# Editing a minibinder against an anti-sigma factor antagonist

The starting design is a 74-residue minibinder that rests its first and third helices against a mostly helical surface. Its target is an anti-sigma factor antagonist, or possibly one domain of it, from an unclassified member of the Ignavibacteriota.

Target sequence: MTQIIVEKEDNFNVLRLAGRFIGGDETDALRSKLSQLSSNNLIIDLSNVTYMNSTALGILISAQSDYITKSNQIVLVNASDSVRDILNLTQLNLVFKVLSTYEEAINIINN

Starting design: DDEDEKKKASDDLKKRFKKILVRIAERIVRRGGLKHEAYEAVEKIVESSDDFEDLVNFFVFILEFALEEHEKRQ

A model of the two together, with the target as the first chain:
Amino acid sequence: MTQIIVEKEDNFNVLRLAGRFIGGDETDALRSKLSQLSSNNLIIDLSNVTYMNSTALGILISAQSDYITKSNQIVLVNASDSVRDILNLTQLNLVFKVLSTYEEAINIINN
Amino acid sequence: DDEDEKKKASDDLKKRFKKILVRIAERIVRRGGLKHEAYEAVEKIVESSDDFEDLVNFFVFILEFALEEHEKRQ
């Protein structure tokens, strides 16, 4: 089952994703949350994401553009091997900061 | 000022994203998923586009080919 969990902090928000993001209602919900949180930096935790299709990836790219115009960062963390393969295949590891751990993401946002 | 820096960052993202789209198409051609003529069409479309959302929609389109090719090799 797909989940999107929001955790708000002072200097960043955390968006914890679980399941498959394949262009349906779950992907529309992701788009909405990204827009709602764009006034702060964002860490997206991918540890429980099993798949993302082209539509879901496109939504992340549009969000990156939006966050940049607001001087905020999006950082991706905890991607599984399968999701990491998709990020490499799509070259999105050149567009996003993709880090192994949540701690690394906090360090980048705070520095 | 801040508005100029934000515009520059947005333009830089668009420029970088265009280069990424061309690289993805080139990679798919090398793996046999696209013909060379299709790559040339992709390059022309990317070079002529000024709208970031159009580039994102085009990215979604060409990524279907990349993901289909990846699944075939599984």
């Amino acid at each position: 089952m797909t989940q999107i969990i929001v955790e708000k902090e002072d200097n960043f928000n955390v968006l914890r994703l679980a399941g498959r993001f394949i262009g349906g209602d779950e992907t529309d919900a992701l788009r909405s949350k990204l827009s709602q949180l764009s006034s702060n930096n964002l860490i997206i935790d991918l540890s429980n994401v099993t798949y993302m299709n082209s539509t879901a990836l496109g939504i992340l790219i549009s969000a990156q553009s939006d966050y940049i115009t607001k001087s905020n960062q999006i950082v991706l963390v905890n991607a599984s091997d399968s999701v990491r393969d998709i990020l490499n295949l799509t070259q999105l590891n050149l567009v996003f900061k993709v880090l192994s751990t949540y701690e690394e993401a906090i360090n980048i946002i705070n520095n | 000022d801040d508005e100029d820096e934000k515009k520059k960052a947005s333009d830089d993202l668009k420029k970088r994203f265009k280069k990424i789209l061309v690289r993805i198409a080139e990679r798919i051609v090398r793996r046999g998923g696209l013909k060379h003529e299709a790559y040339e069409a992709v390059e022309k479309i990317v070079e002529s586009s000024d709208d970031f959302e159009d580039l994102v929609n085009f990215f979604v389109f060409i990524l279907e080919f990349a993901l289909e090719e990846h699944e075939k090799r599984q």

Binder helix 1 lays Leu13, Phe17, Ile20 and Ile24 along a strip running from target Ile68 past Ile61 to Gln91. Helix 3 follows target Asn53 through Ser65, with binder Phe59 against target Ile61 and Leu92. All structures here, and all gains, losses and neutral effects, are computed estimates rather than measurements.

## Candidate 1: L63H

Binder Leu63, in helix 3, lies against target Ser54, Leu57 and Thr90. With histidine in its place, computed binding goes down. No reliable bound arrangement emerges, but a polar ring probably suits this partly hydrophobic site poorly.

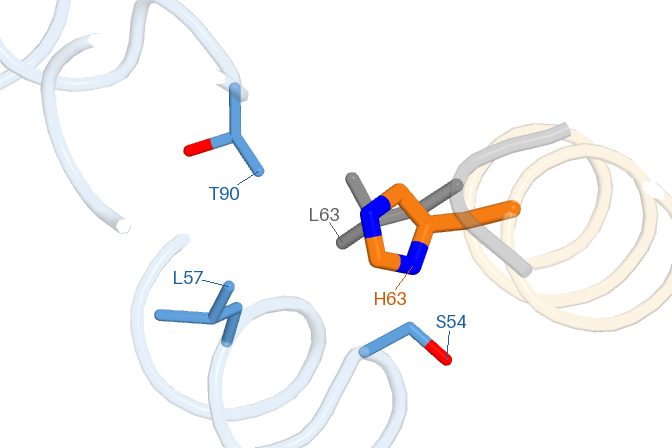
L63H beside target Ser54, Leu57 and Thr90, with the old side chain gray, the new one orange and target residues blue. Throughout, dashed lines are the polar contacts of just the one model drawn; some don't hold up in repeat predictions, and the text doesn't count them.

## Candidate 2: I24V

This edit shortens binder Ile24, which touches target Thr90 and Gln91. Predicted binding is unchanged. Valine reaches both partners, so the missing carbon appears dispensable.

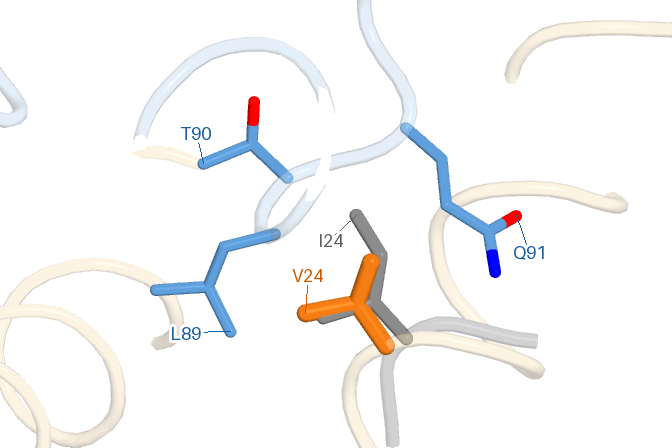
I24V beside target Leu89, Thr90 and Gln91.

## Candidate 3: K6Q, F17L and F52Y

Binder Lys6 grazes target Thr69 and Ser71. Binder Phe17 and Phe52 both meet target Ile61, the latter also touching Ser65. Replacing all three leaves computed binding about level. Gln6 hydrogen-bonds to target Ser71 and the Thr69 backbone, Leu17 keeps its partner, and Tyr52 bonds to the target Ile61 backbone. The new bonds may only repay the cost of displacing water.

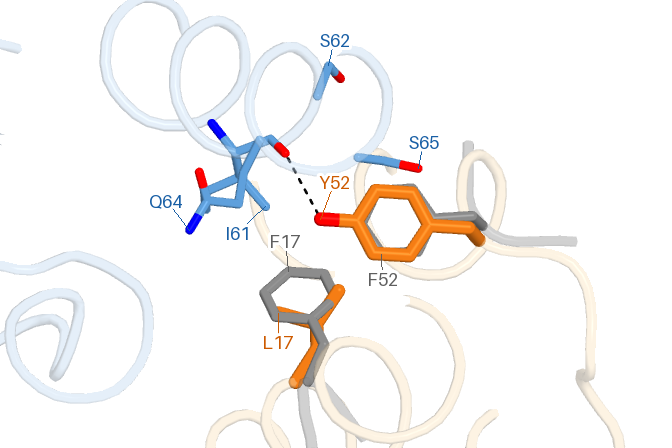
F52Y and F17L beside target Ile61, Ser62, Gln64 and Ser65.

## Candidate 4: D11N

Binder Asp11, in helix 1, has no lasting contact with the target. Removing its charge is not expected to alter affinity. Asparagine finds no steady partner either, which likely explains the result.

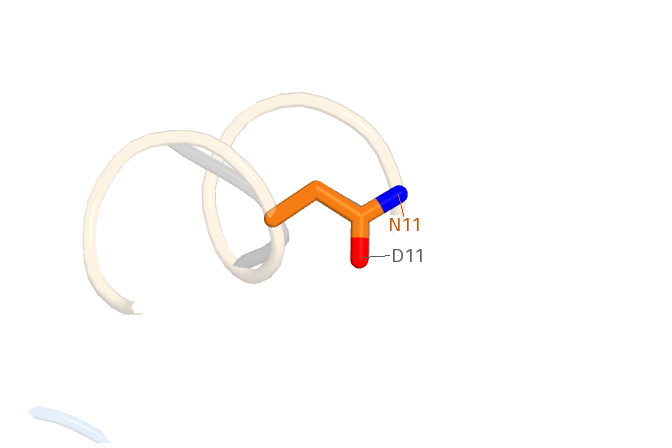
D11N, with no target residue near enough to draw.

## Candidate 5: K6R and L67F

Binder Lys6 skims target Thr69 and Ser71, while binder Leu67 rests on target Asn53 and Ser54. By the model, the edited design is about as likely to bind. Arg6 hydrogen-bonds to the target Thr69 backbone and touches Lys70, and Phe67 keeps leucine's partners. Binder Leu63 and His70 lose target Leu57 and Leu89, respectively, perhaps offsetting any gain.

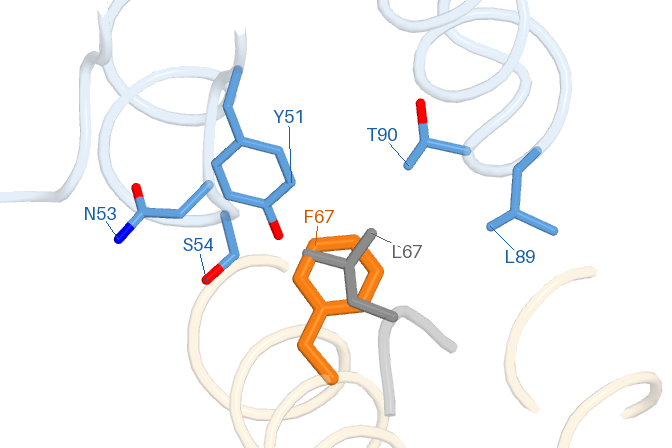
L67F beside target Tyr51, Asn53, Ser54, Leu89 and Thr90.

## Candidate 6: R27K

Binder Arg27, in helix 1, hydrogen-bonds to the backbone of target Asn88. Lysine makes little difference to predicted binding. It keeps the charge but only brushes target Leu89 and Gln91, suggesting that the bond contributes little.

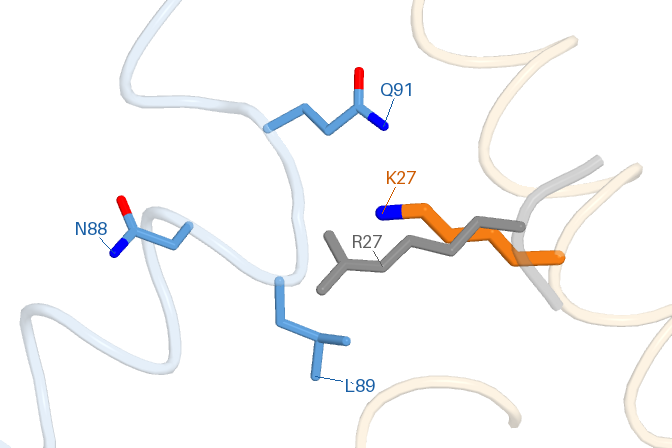
R27K beside target Asn88, Leu89 and Gln91.

## Candidate 7: K6V and F17L

These edits replace binder Lys6, loosely beside target Thr69 and Ser71, and binder Phe17, against target Ile61. Computed binding goes up, and this candidate replaces the start as the working design.

Val6 settles against target Thr69, and Leu17 holds target Ile61, although binder Phe52 lets go of it. Compact valine may fit threonine's methyl group better than flexible lysine does. F17L also appeared in a neutral combination, which points toward K6V, but neither edit is tested alone.

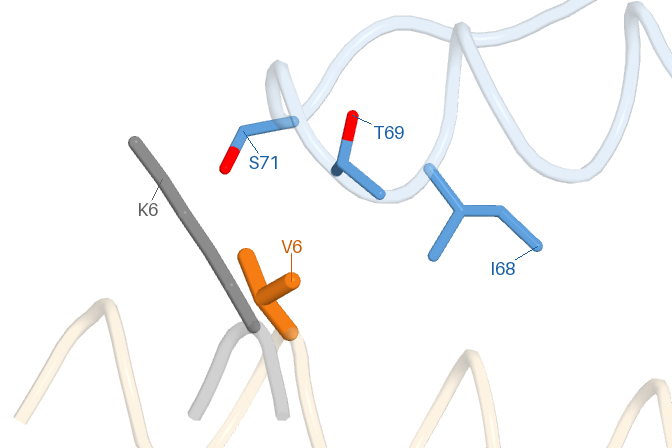
K6V beside target Ile68, Thr69 and Ser71.

## Candidate 8: V6F and S10E

Binder Val6 contacts target Thr69, and binder Ser10, one turn along, lightly touches target Ile68 and Thr69. The two edits are expected to reduce affinity. Phe6 reaches target Thr69 and Ser71, while Glu10 only grazes target Ser65 and Ile68. The ring's bulk, a charge near hydrophobic Ile68, or both could be responsible.

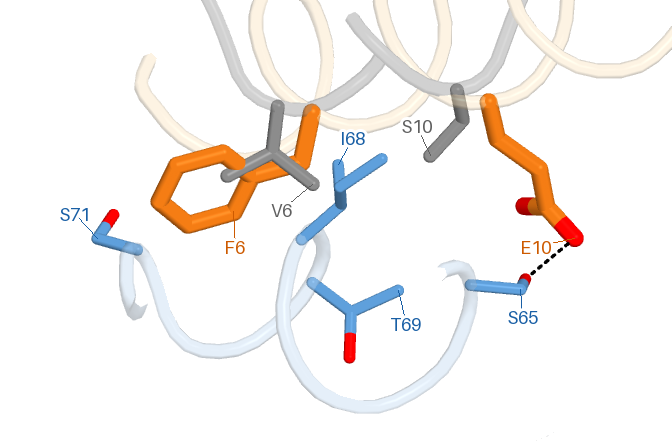
V6F and S10E beside target Ser65, Ile68, Thr69 and Ser71.

## Candidate 9: S10D

Here only binder Ser10 changes, at the fringe of target Ile68 and Thr69. Predicted binding is reduced. Asp10 hydrogen-bonds to target Ser65 and binder Phe52 gains target Ile61 and Ser62, but binder Glu64 loses a hydrogen bond to target Ser54. Stripping water from a carboxylate here plausibly costs more than its new bond returns.

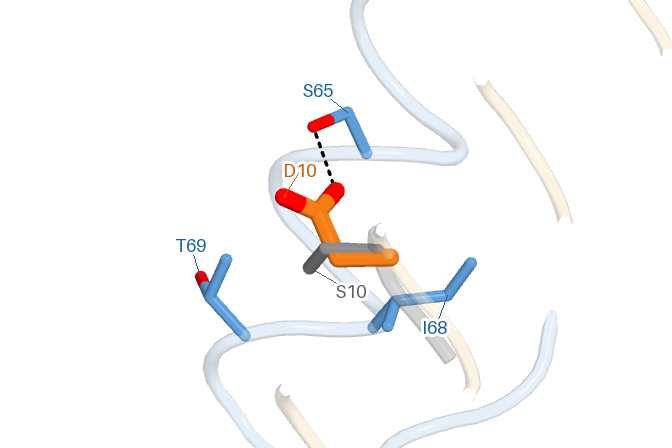
S10D beside target Ser65, Ile68 and Thr69.

## Candidate 10: S10D and E53D

The same Ser10 edit is paired with shortening binder Glu53, which brushes target Ser62 from helix 3. The model finds this candidate less likely to bind than the working design. Asp10 again bonds to target Ser65, the bond from binder Glu64 again disappears, and Asp53 has no steady partner. The acid at position 10 is the likeliest cause, since it is unfavorable alone.

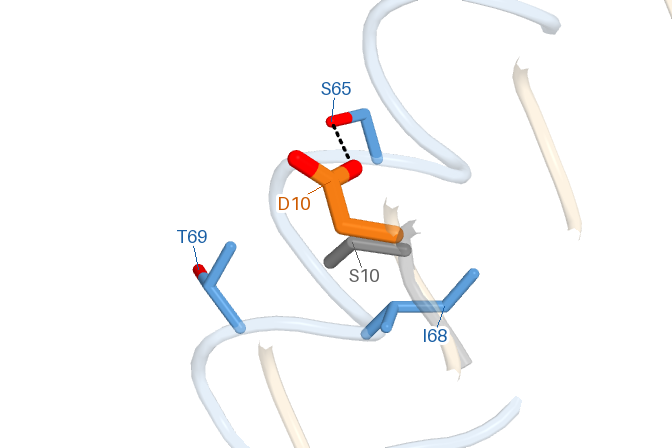
S10D near target Ser65, Ile68 and Thr69.

## Candidate 11: E71R

Binder Glu71, late in helix 3, hydrogen-bonds to target Tyr51. Computed binding holds steady when the charge is reversed. Arginine makes only glancing contact with the tyrosine, so the bond seems nonessential.

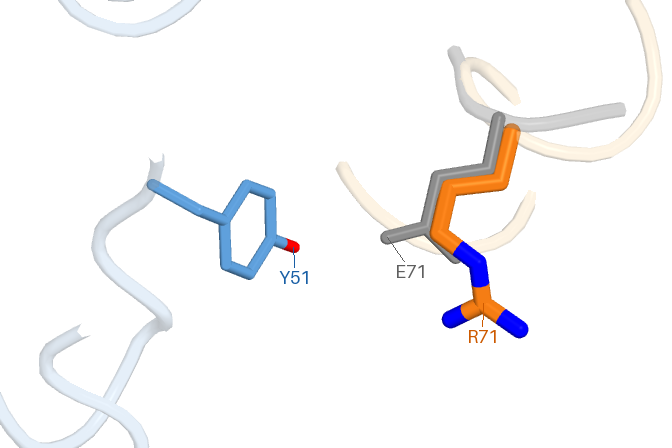
E71R beside target Tyr51.

## Candidate 12: I24N, V56D and H70V

Binder Ile24, Val56 and His70 sit against target Thr90, Gly58 and Leu89, respectively. With all three edited, computed binding goes down sharply, and the binder cannot be placed with confidence. Asp56 is a reasonable suspect, because it would bury a charge against a glycine with no side chain to compensate. The other edits may share the blame.

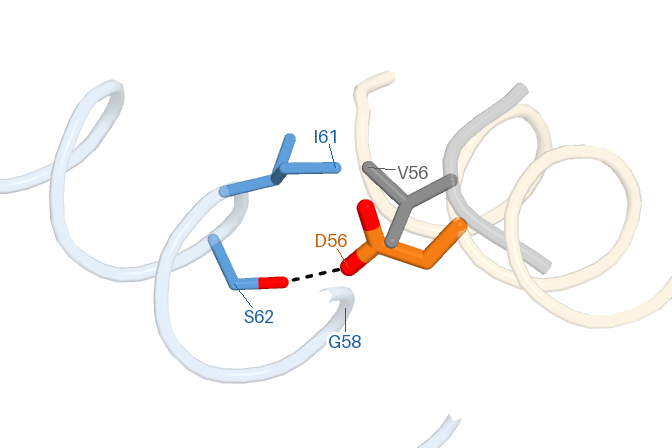
V56D beside target Gly58, Ile61 and Ser62.

## Candidate 13: F52H

Binder Phe52, in helix 3, leans on target Ser65. Histidine there is expected to reduce affinity. It merely skims target Ser62 and Ser65, while binder Arg23 loses target Gln91 and binder Arg27 loses a bond to the target Leu89 backbone. Since tyrosine was tolerated in candidate 3, the site may prefer a larger, more hydrophobic ring than histidine's.

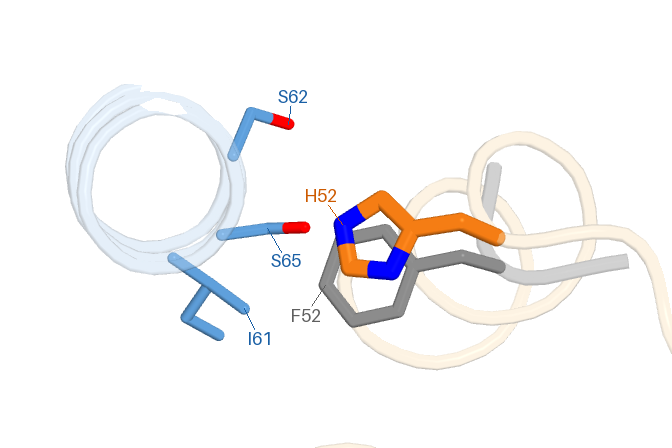
F52H beside target Ile61, Ser62 and Ser65.

## Candidate 14: I20A

Binder Ile20 meets target Gln91 from the middle of helix 1. Predicted binding is improved by alanine, and the edit joins the working design. Ala20 touches target Gln91 and Leu94. Binder Ala9 now reaches target Ile68, and binder Arg16 contacts target Leu94 and hydrogen-bonds to the Val95 backbone. The smaller side chain probably lets the helix settle closer.

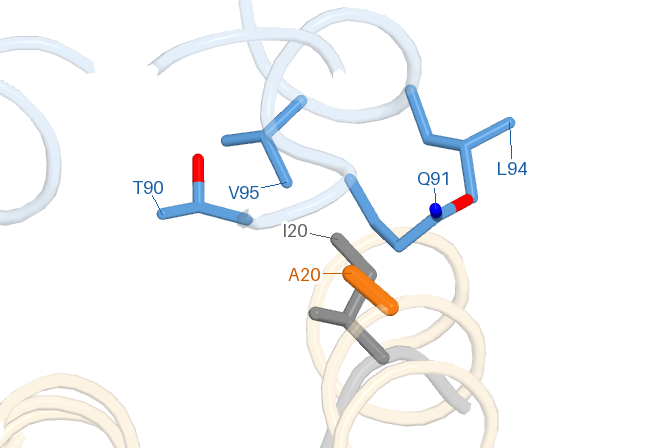
I20A beside target Thr90, Gln91, Leu94 and Val95.

## Candidate 15: E71L

Leucine replaces binder Glu71, the hydrogen-bond partner of target Tyr51. Expected affinity stays about the same. Leu71 hardly reaches the tyrosine, while binder Leu67 gains target Thr90. As with arginine, the bond looks optional.

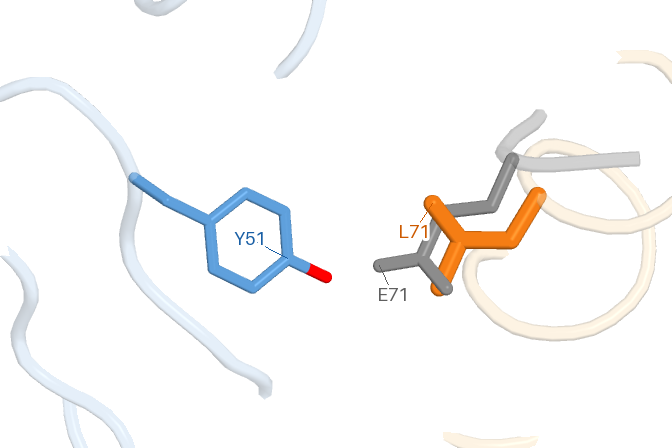
E71L beside target Tyr51.

## Candidate 16: D2Y, L63A and H70Y

Binder Asp2 has no steady partner, binder Leu63 contacts target Ser54, Leu57 and Thr90, and binder His70 touches target Leu89. The edited design is more likely to bind, by the model, and all three edits are carried forward.

Tyr2 grazes target Thr69 and Ser71, Ala63 only brushes target Ser54 and Thr90, and Tyr70 spreads across target Asp85, Ile86 and Leu89. Binder Phe59 gains target Leu57, Gly58 and Thr90, though binder Val6 loses target Ile68. Unlike histidine, alanine at 63 may make room for Phe59 without burying polar atoms, while Tyr70 extends the interface. The individual contributions cannot be separated.

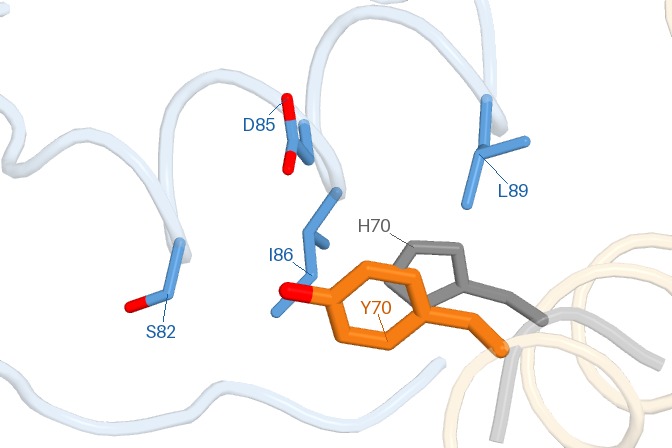
H70Y beside target Ser82, Asp85, Ile86 and Leu89.

## Candidate 17: A9Q and S10L

Binder Ala9 rests on target Ile68, which binder Ser10 just reaches. After both are enlarged, predicted binding is unchanged, so the working design stays. Gln9 keeps target Ile68, and Leu10 contacts target Ser65, Ile68 and Thr69. The contacts do not explain why the added coverage brings no gain.

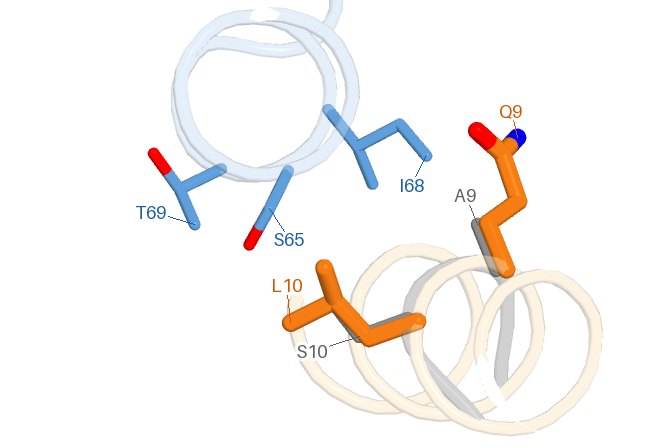
S10L and A9Q beside target Ser65, Ile68 and Thr69.

## The final design

The best design overall is candidate 16, carrying D2Y, K6V, F17L, I20A, L63A and H70Y. Its predicted binding is far better than the start's, and its interface is modelled with confidence.

Final sequence: DYEDEVKKASDDLKKRLKKALVRIAERIVRRGGLKHEAYEAVEKIVESSDDFEDLVNFFVFIAEFALEEYEKRQ

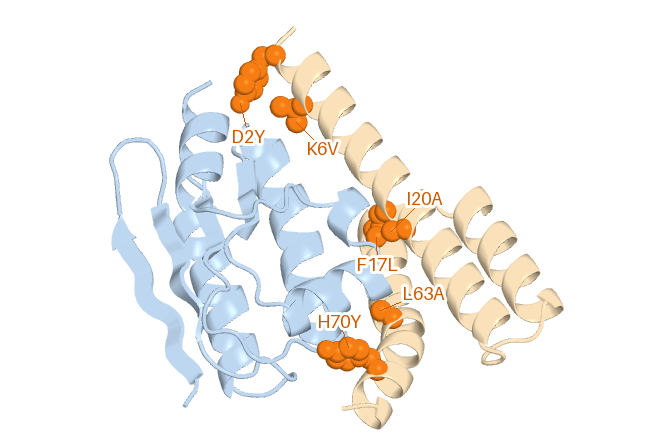
The final complex, with the target pale blue, the binder pale orange and side chains that differ from the start as orange spheres.

## What this target wants from a binder

The predictions favor a hydrophobic center, with binder Leu17, Phe52, Val56 and Phe59 around target Ile61. Binder Leu13 extends it toward target Ile68, and binder Val60 and Leu67 toward target Ser54. A large aromatic ring appears to suit binder position 52, whereas alanine is favored at 20, apparently letting neighbors reach the target. Valine at 6, alanine at 63 and tyrosine at 70 belong to favorable combinations, though none is isolated.

The predictions argue against acids at binder position 10, histidine at 52 or 63 and, less certainly, a charge at 56. The hydrogen bonds from binder positions 27 and 71 can be lost at little computed cost. Overall, the model seems to reward a close nonpolar fit more than extra bulk or extra hydrogen bonds.